# Questions at the Gluconokinase Interface: Reading a Nanobody Swap by Swap

The target is gluconokinase, from bacteria.

Target sequence: MGVCGSGKTTIGRLLAKRLEWAFLEADTFHLSEARRRMAQGKPLDEADRGPWIGRIAEALAAQVARREDTVLACSALRAIHRDRLARVAGGGWHVVHLSGAPELIAERLRERRDHYAGPELLESQLATLESPKDAQNLSIDQSPEALVESIASWLDEESSPT

Starting nanobody, numbered sequentially along the chain: QVQLQESGGGLVQAGGSLRLSCAASGGDVIFGLSGWFRQAPGKEREFVAASDYYEGETYYADSVRGRFTISRDNAKNTVYLEMNSLKPEDTAVYYCAASLAFTDKYARRGIYDFWGQGTQVTVSS

This is the structural model for those sequences.
Amino acid sequence: MGVCGSGKTTIGRLLAKRLEWAFLEADTFHLSEARRRMAQGKPLDEADRGPWIGRIAEALAAQVARREDTVLACSALRAIHRDRLARVAGGGWHVVHLSGAPELIAERLRERRDHYAGPELLESQLATLESPKDAQNLSIDQSPEALVESIASWLDEESSPT
Amino acid sequence: QVQLQESGGGLVQAGGSLRLSCAASGGDVIFGLSGWFRQAPGKEREFVAASDYYEGETYYADSVRGRFTISRDNAKNTVYLEMNSLKPEDTAVYYCAASLAFTDKYARRGIYDFWGQGTQVTVSS
């Protein structure tokens, strides 16, 4: 998880490839209208987030039913939304929080050519962020390879016999 | 409901070319993985090609590598299969498939969320 520009999609894809797991991209579950609003720099409101999380939860439930290990790249800024996804996932739910200095994130957003995310969307997401307690917290001031190996090692430790 | 519709099939002479298209309708969905499968009469459905949403990876069956090219138009949520140097053994019903999840694992396994109805490709000698 993480705010826009934190690298959750890049790291999530690399991690899924490293683990040979499925990958779900939460941004593909936005409706066209919500995507258009975000492209204009407007943040999601709670009326948008609830149904969006619901669609992701349905896709995750399908992966659980297939017994397919899955990496989900999702901002998941609210604890209530993470709890909803956790209930669907059941056992083996792990959260990785990608974080960094707002200046670093803002610079990465400016370098992207897909749209002008702007300080408004980042500021809104930072204000919405409810930091997870039971997550691996990782600074994005590391290489993607270092981040992926840190997560993979942590997942091995979490799955160790007790 | 999401529906996938194939087009561009038909009859072609050996050595010829065809371009298949797969358009999505009935939903506001961006697919993580899109692919093509084919089934000849009396045979099992086989993997042909796949492409993920992030243009880092394309996947091909050995039997079509170098002759077929998969591509995507993400703005239109449309997937294409350019088929060149066609052979009689390429004759089959070609199916479009799409999945919300991304992996090599799904690309070749035929475990996709949505399937088209198929389009016939016939290659004459």

Everything below, structures and outcomes alike, is computed from predicted models of the complex and judged at the interface; nothing is measured.

## The CDR3 tip and its neighbours

Q: The first step makes three swaps in CDR3: Phe102 to Trp, Thr103 to Ile and Tyr106 to Asn. What happens to predicted binding?

A: It stays about level, so the starting design remains the current lead. In that lead, Phe102 lies against target Phe23 and shares a backbone-to-backbone hydrogen bond with it. Trp102 keeps both contacts and also reaches target Arg13 and Lys17. Ile103 still touches target Ala22 but leaves Trp21. Asn106 finds no lasting partner, whereas Tyr106 bonds to target Gln63 and rests on Glu68, and the salt bridge from binder Lys105 to Glu68 goes too. Perhaps the larger aromatic surface at 102 offsets these losses.

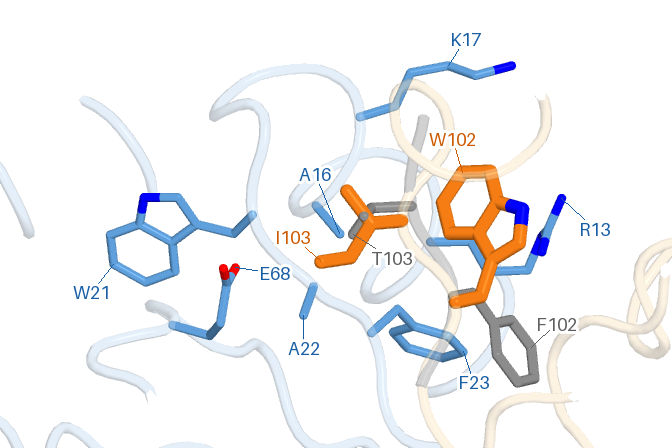
Phe102 to Trp and Thr103 to Ile, with the old side chains in gray, the new ones in orange and target residues including Arg13, Lys17, Ala22 and Phe23 in blue. The close-ups each come from a single predicted structure, whose polar contacts are dashed; the text follows the consensus of the predictions, so the two can differ.

Q: What if Ile30 to Val in CDR1 is paired with Phe102 to Leu in CDR3?

A: The pair scores neither clearly above nor clearly below the current lead, which stands. Val30 still meets target Thr28 but no longer reaches Arg35, as the longer Ile30 does. Leu102 keeps the backbone bond to target Phe23, yet its side chain loses the contact that Phe102 makes there. Meanwhile binder Tyr54 gains Phe23 and gives up target Thr9. The gain at Tyr54 may make up for the smaller side chains.

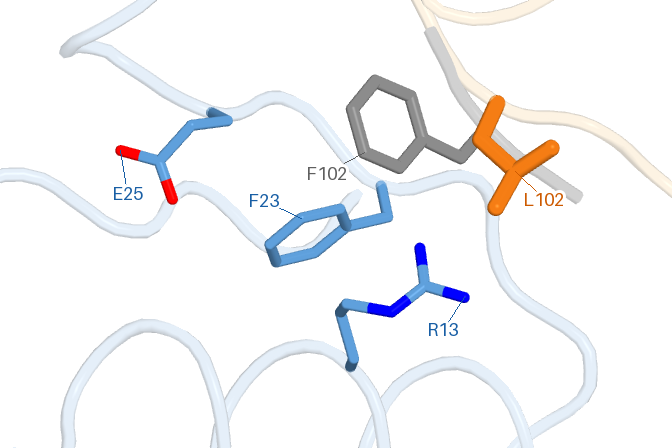
Phe102 to Leu, drawn with target Arg13, Phe23 and Glu25.

Q: Next comes a single swap in CDR3, Lys105 to Arg. Does one positive charge replace another without consequence?

A: In silico the outcome is a near tie, and the current lead keeps Lys105. The contacts do change. Lys105 forms a salt bridge with target Glu68, while Arg105 turns to target Glu20, resting on it and bonding to its backbone. Binder Tyr54 also loses target Thr9. Both side chains are long and positively charged, which plausibly lets either one find a partner on this acidic edge of the target.

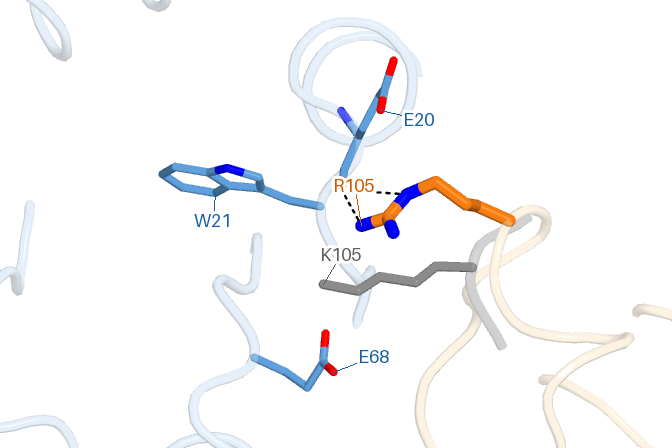
Lys105 to Arg, drawn with target Glu20, Trp21 and Glu68.

## The CDR3 centre, with CDR1 alongside

Q: Two CDR3 positions now turn greasier and bulkier, or simply greasier: Ala101 to Leu and Tyr106 to Ile. How does the pair fare?

A: It underperforms the current lead in silico and is set aside. In the lead, small Ala101 sits against target Leu24, and Tyr106 bonds to target Gln63 while lying along Glu68. The new side chains are not placed reliably enough to read their contacts. One likely factor is that Ile106 has no polar group with which to replace the bond to Gln63, but the two swaps cannot be separated.

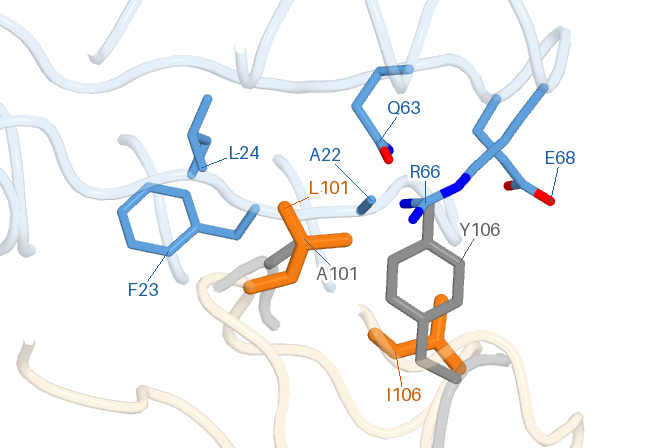
Ala101 to Leu and Tyr106 to Ile, drawn with target residues including Leu24, Gln63 and Glu68.

Q: What follows from three swaps at once, Asp28 to Glu in CDR1 with Ala101 to Asn and Tyr106 to Phe in CDR3?

A: This step is predicted to diminish binding, so the current lead is unchanged. Asp28 is a busy residue there: it forms a salt bridge with target Arg35, bonds to both the side chain and the backbone of Ser32, and touches Leu31. Ala101 and Tyr106 hold the contacts already described. The model does not settle any of the three replacements, so the source of the loss stays open. Putting polar Asn101 beside greasy Leu24 is one plausible cost.

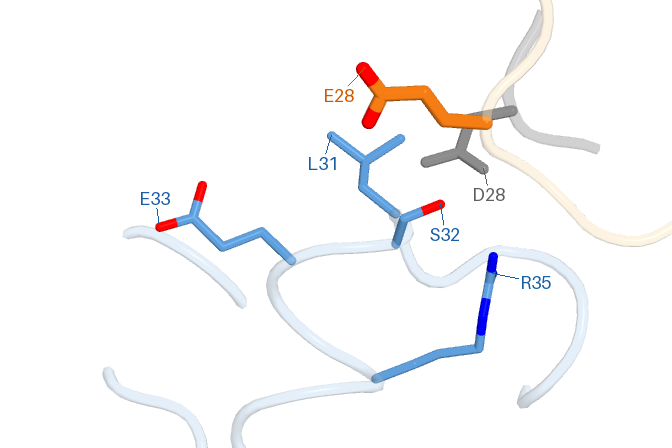
Asp28 to Glu, drawn with target Leu31, Ser32, Glu33 and Arg35.

Q: Can CDR3 accept Leu100 to Met, Ala101 to Leu and Tyr106 to Arg together?

A: The trio is predicted to destabilize the complex relative to the current lead, and none of it is kept. Leu100 normally lies on target Phe29, Ala101 on Leu24, and Tyr106 against Gln63 and Glu68. Positively charged Arg106 might have been expected to suit Glu68, but no dependable position emerges for it or its companions. The contacts therefore don't explain the drop, and no single swap can be blamed.

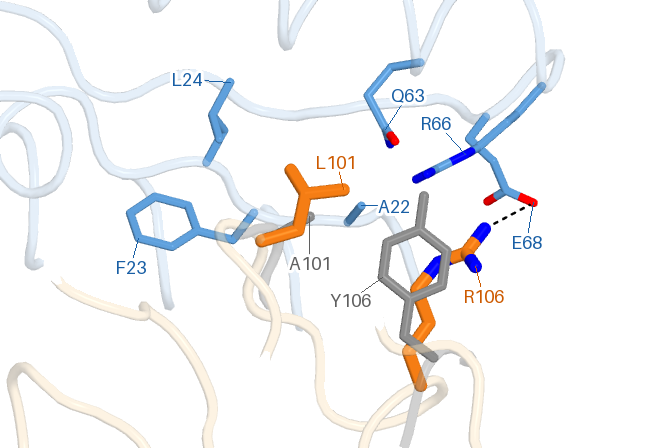
Ala101 to Leu and Tyr106 to Arg, drawn with target residues including Leu24, Gln63, Arg66 and Glu68.

Q: How does the complex respond to Phe102 to Tyr and Asp113 to Phe, both in CDR3?

A: It scores below the current lead, which carries on as before. Phe102 supplies the aromatic contact and backbone bond at target Phe23, while Asp113 forms a salt bridge with target Arg66. Neither new side chain has a trustworthy placement. Even so, Phe113 carries no charge and cannot form that salt bridge, which probably contributes; the share due to Tyr102 is unknown.

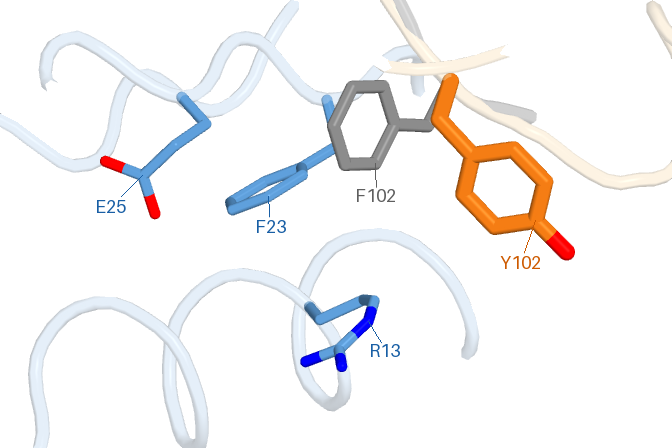
Phe102 to Tyr, drawn with target Arg13, Phe23 and Glu25.

## CDR2 facing target Arg13

Q: A single swap in CDR2 removes a negative charge, Asp52 to Asn. What does that do opposite target Arg13?

A: It outperforms the current lead in silico, and Asn52 is carried forward. This is surprising on contacts alone, because Asp52 forms a salt bridge with Arg13 and Asn52 makes only a slight touch. Nearby, though, binder Tyr53 gains target Glu25 and Tyr54 gains target Phe23. Those new contacts may compensate for the lost salt bridge, though they do not fully explain the improvement.

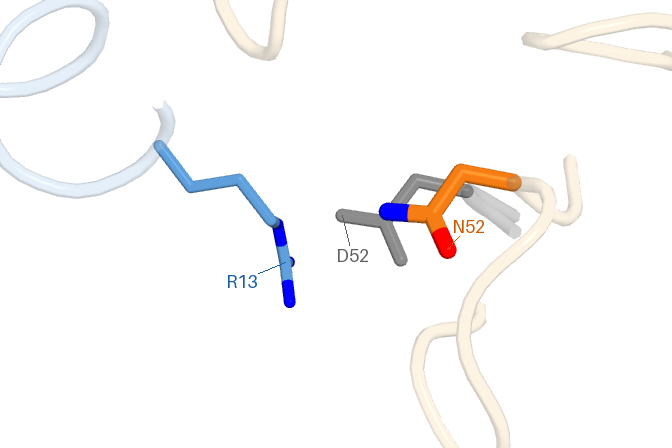
Asp52 to Asn, drawn with target Arg13.

Q: With Asn52 in place, what comes of Tyr54 to Phe in CDR2 and Ala107 to Pro in CDR3?

A: The pair is predicted to boost binding, and both swaps join the current lead. Tyr54 touches target Thr9, Arg13, Phe23 and Glu25 and bonds to Glu25. Phe54 gives up that bond and Thr9, holds the other three and adds Thr28. Residue 107 has no lasting target contact before or after. Elsewhere, binder Glu55 gains a salt bridge with Arg13, while Glu57 loses one. A greasier ring may suit the Phe23 side of this site, but the two swaps were not tested apart.

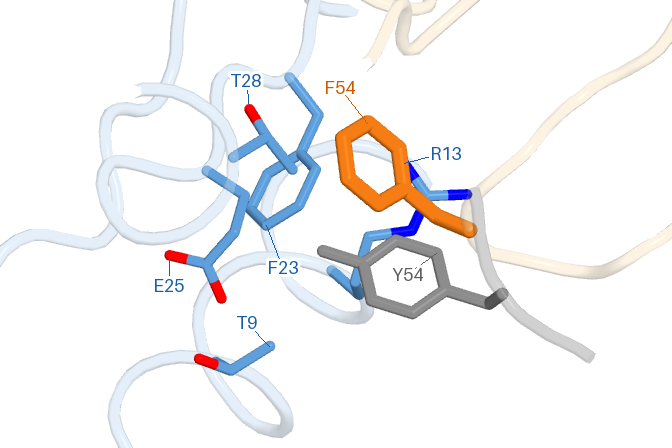
Tyr54 to Phe, drawn with target Thr9, Arg13, Phe23, Glu25 and Thr28.

Q: What if residue 54 goes back, Phe54 to Tyr, while Tyr112 in CDR3 becomes Phe?

A: Binding is predicted to fall sharply, and the current lead keeps Phe54 and Tyr112. Tyr54 recovers its bond to target Glu25 and its touch on Thr9, but leaves Thr28. The backbone of residue 112 no longer bonds to target Arg66, and binder Glu55 loses its salt bridge with Arg13. Losing ties to two arginines is a reasonable suspect, though the size of the drop cannot be assigned to either swap.

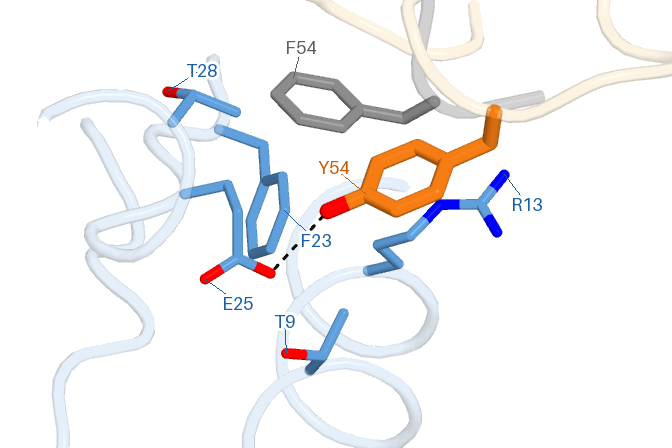
Phe54 to Tyr, drawn with target Thr9, Arg13, Phe23, Glu25 and Thr28.

## CDR1, CDR2 and the end of CDR3

Q: Asp28 to Glu returns in CDR1, now with Gly110 to Met and Ile111 to Thr in CDR3. Does the newer background tolerate them?

A: The trio underperforms the current lead and is dropped. Glu28 keeps a bond to the backbone of target Ser32, but loses the salt bridge with Arg35 that the shorter Asp28 makes. At 110, the backbone bond to target Arg66 disappears, while Thr111 settles against that same arginine. The lost charge pairing at Arg35 probably matters, yet three swaps share the result.

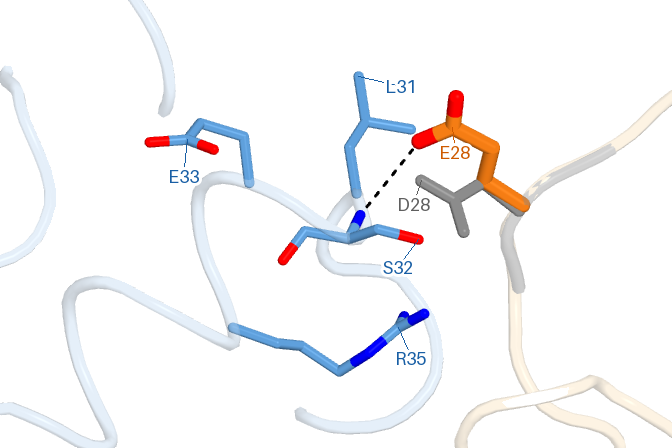
Asp28 to Glu in the newer background, drawn with target Leu31, Ser32, Glu33 and Arg35.

Q: What do Phe54 to Leu in CDR2 and Asp113 to Gln in CDR3 do together?

A: They are predicted to weaken binding, leaving the current lead as it was. Leu54 still meets target Phe23 and Glu25 but no longer covers Arg13 or Thr28. Gln113 only grazes target Ala62 and Arg66, where Asp113 forms a salt bridge. Gln is uncharged, so that salt bridge cannot form, and this may account for part of the loss.

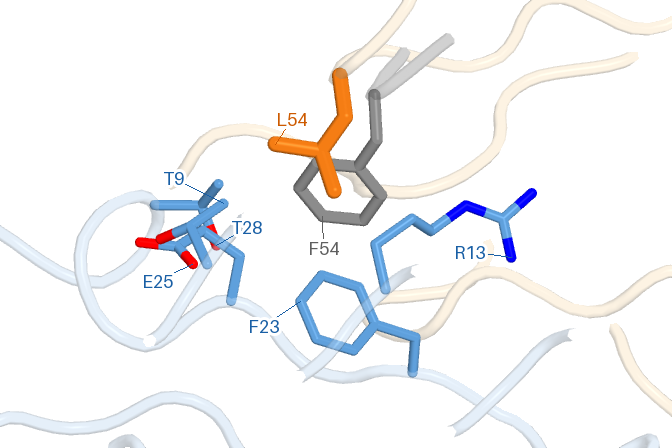
Phe54 to Leu, drawn with target Thr9, Arg13, Phe23, Glu25 and Thr28.

Q: Is there room for Val29 to Ser in CDR1, Phe54 to Trp in CDR2 and Ala101 to Trp in CDR3?

A: This step scores below the current lead, so all three are discarded. Trp54 touches target Thr9, Arg13, Phe23 and Glu25, and Trp101 spreads over Ala22, Leu24, Gln63, Arg66 and Glu68. Ser29 has a weaker hold on target Phe29 than Val29 does. The whole binder also shifts on the target, and the contacts of Glu55 with Arg13 and of Leu100 with Ala59 are lost. The bulk of two added Trp side chains may force that shift, so more contacts here do not mean a better prediction.

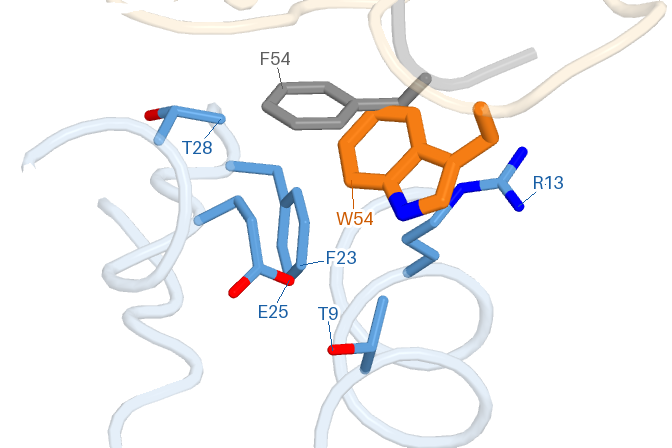
Phe54 to Trp, drawn with target Thr9, Arg13, Phe23, Glu25 and Thr28.

Q: And Val29 to Phe in CDR1, Phe54 to Asn in CDR2 and Gly110 to Tyr in CDR3?

A: The complex is predicted to be heavily destabilized, and the current lead holds. Phe29 still rests on target Phe29. Asn54, however, merely brushes Arg13, abandoning Phe23, Glu25 and Thr28. Tyr110 makes only faint contact with Ala22 and Gln63, and the backbone bond from 110 to Arg66 is gone. Small, polar Asn is a poor substitute for an aromatic ring beside Phe23, which likely hurts, although the other swaps may add to it.

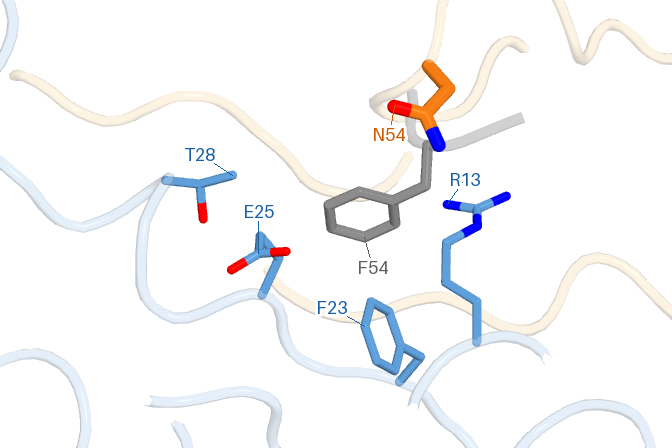
Phe54 to Asn, drawn with target Arg13, Phe23, Glu25 and Thr28.

## CDR2 and CDR3 together

Q: What happens when Asn52 to Glu in CDR2 joins Phe102 to Trp and Asp104 to Leu in CDR3?

A: The combination is predicted to stabilize the complex beyond the current lead, and all three swaps are kept. Glu52 forms a salt bridge with target Arg13, where Asn52 has no steady contact. Trp102 retains the backbone bond to target Phe23 and lies over both Phe23 and Lys17. Leu104 rests on target Glu20, which Asp104 does not touch. Removing Asp104's negative charge from beside acidic Glu20 may help, but the three contributions are not separated.

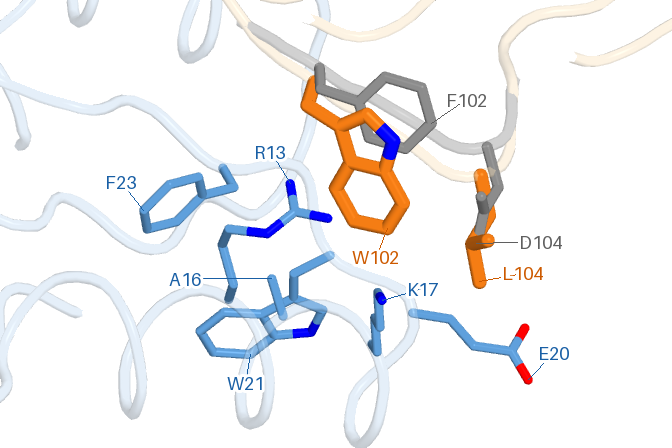
Asn52 to Glu's companion swaps Phe102 to Trp and Asp104 to Leu, drawn with target residues including Lys17, Glu20 and Phe23.

This last lead is the best design overall. It is predicted to be far better than the start, with moderate confidence in its modelled interface. It carries Glu52, Phe54, Trp102, Leu104 and Pro107.

Final nanobody: QVQLQESGGGLVQAGGSLRLSCAASGGDVIFGLSGWFRQAPGKEREFVAASEYFEGETYYADSVRGRFTISRDNAKNTVYLEMNSLKPEDTAVYYCAASLAWTLKYPRRGIYDFWGQGTQVTVSS

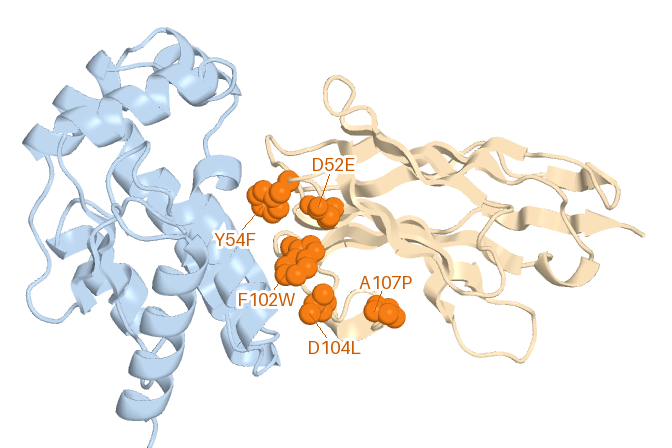
The whole final complex, with the target in pale blue, the binder in pale orange and the side chains that differ from the start as orange spheres.

## What this target wants from a binder

Q: Which positions carry the predicted interface, and what does each need?

A: The predictions favor an aromatic, greasy residue at 54, beside target Phe23 and Arg13. Phe appears in the better designs, while Tyr, Leu, Trp and Asn all appear in worse steps, always with other swaps. Position 102 takes Phe, Trp or Leu without clear loss, and Trp belongs to the best design.

Acidic residues suit the target's arginines: Asp28 at Arg35 and Asp113 at Arg66. Every replacement tried at either position falls in a losing group. Position 52 is subtler. Asn beats Asp on its own, and Glu arrives in a winning group, so a salt bridge to Arg13 is not the whole story. At 105, Lys and Arg score alike, each finding an acidic partner.

Q: What is best avoided?

A: The predictions disfavor enlarging Ala101 beside target Leu24, since Leu, Asn and Trp all sit in losing groups. They also favor keeping Gly110 and Tyr112, whose backbones bond to Arg66 in the lead where they were swapped. Tyr106 is a cautious keep: Ile, Phe and Arg accompany losses, but Asn came in a neutral group. Most of these lessons rest on combined swaps, so single swaps would be the fairest next test.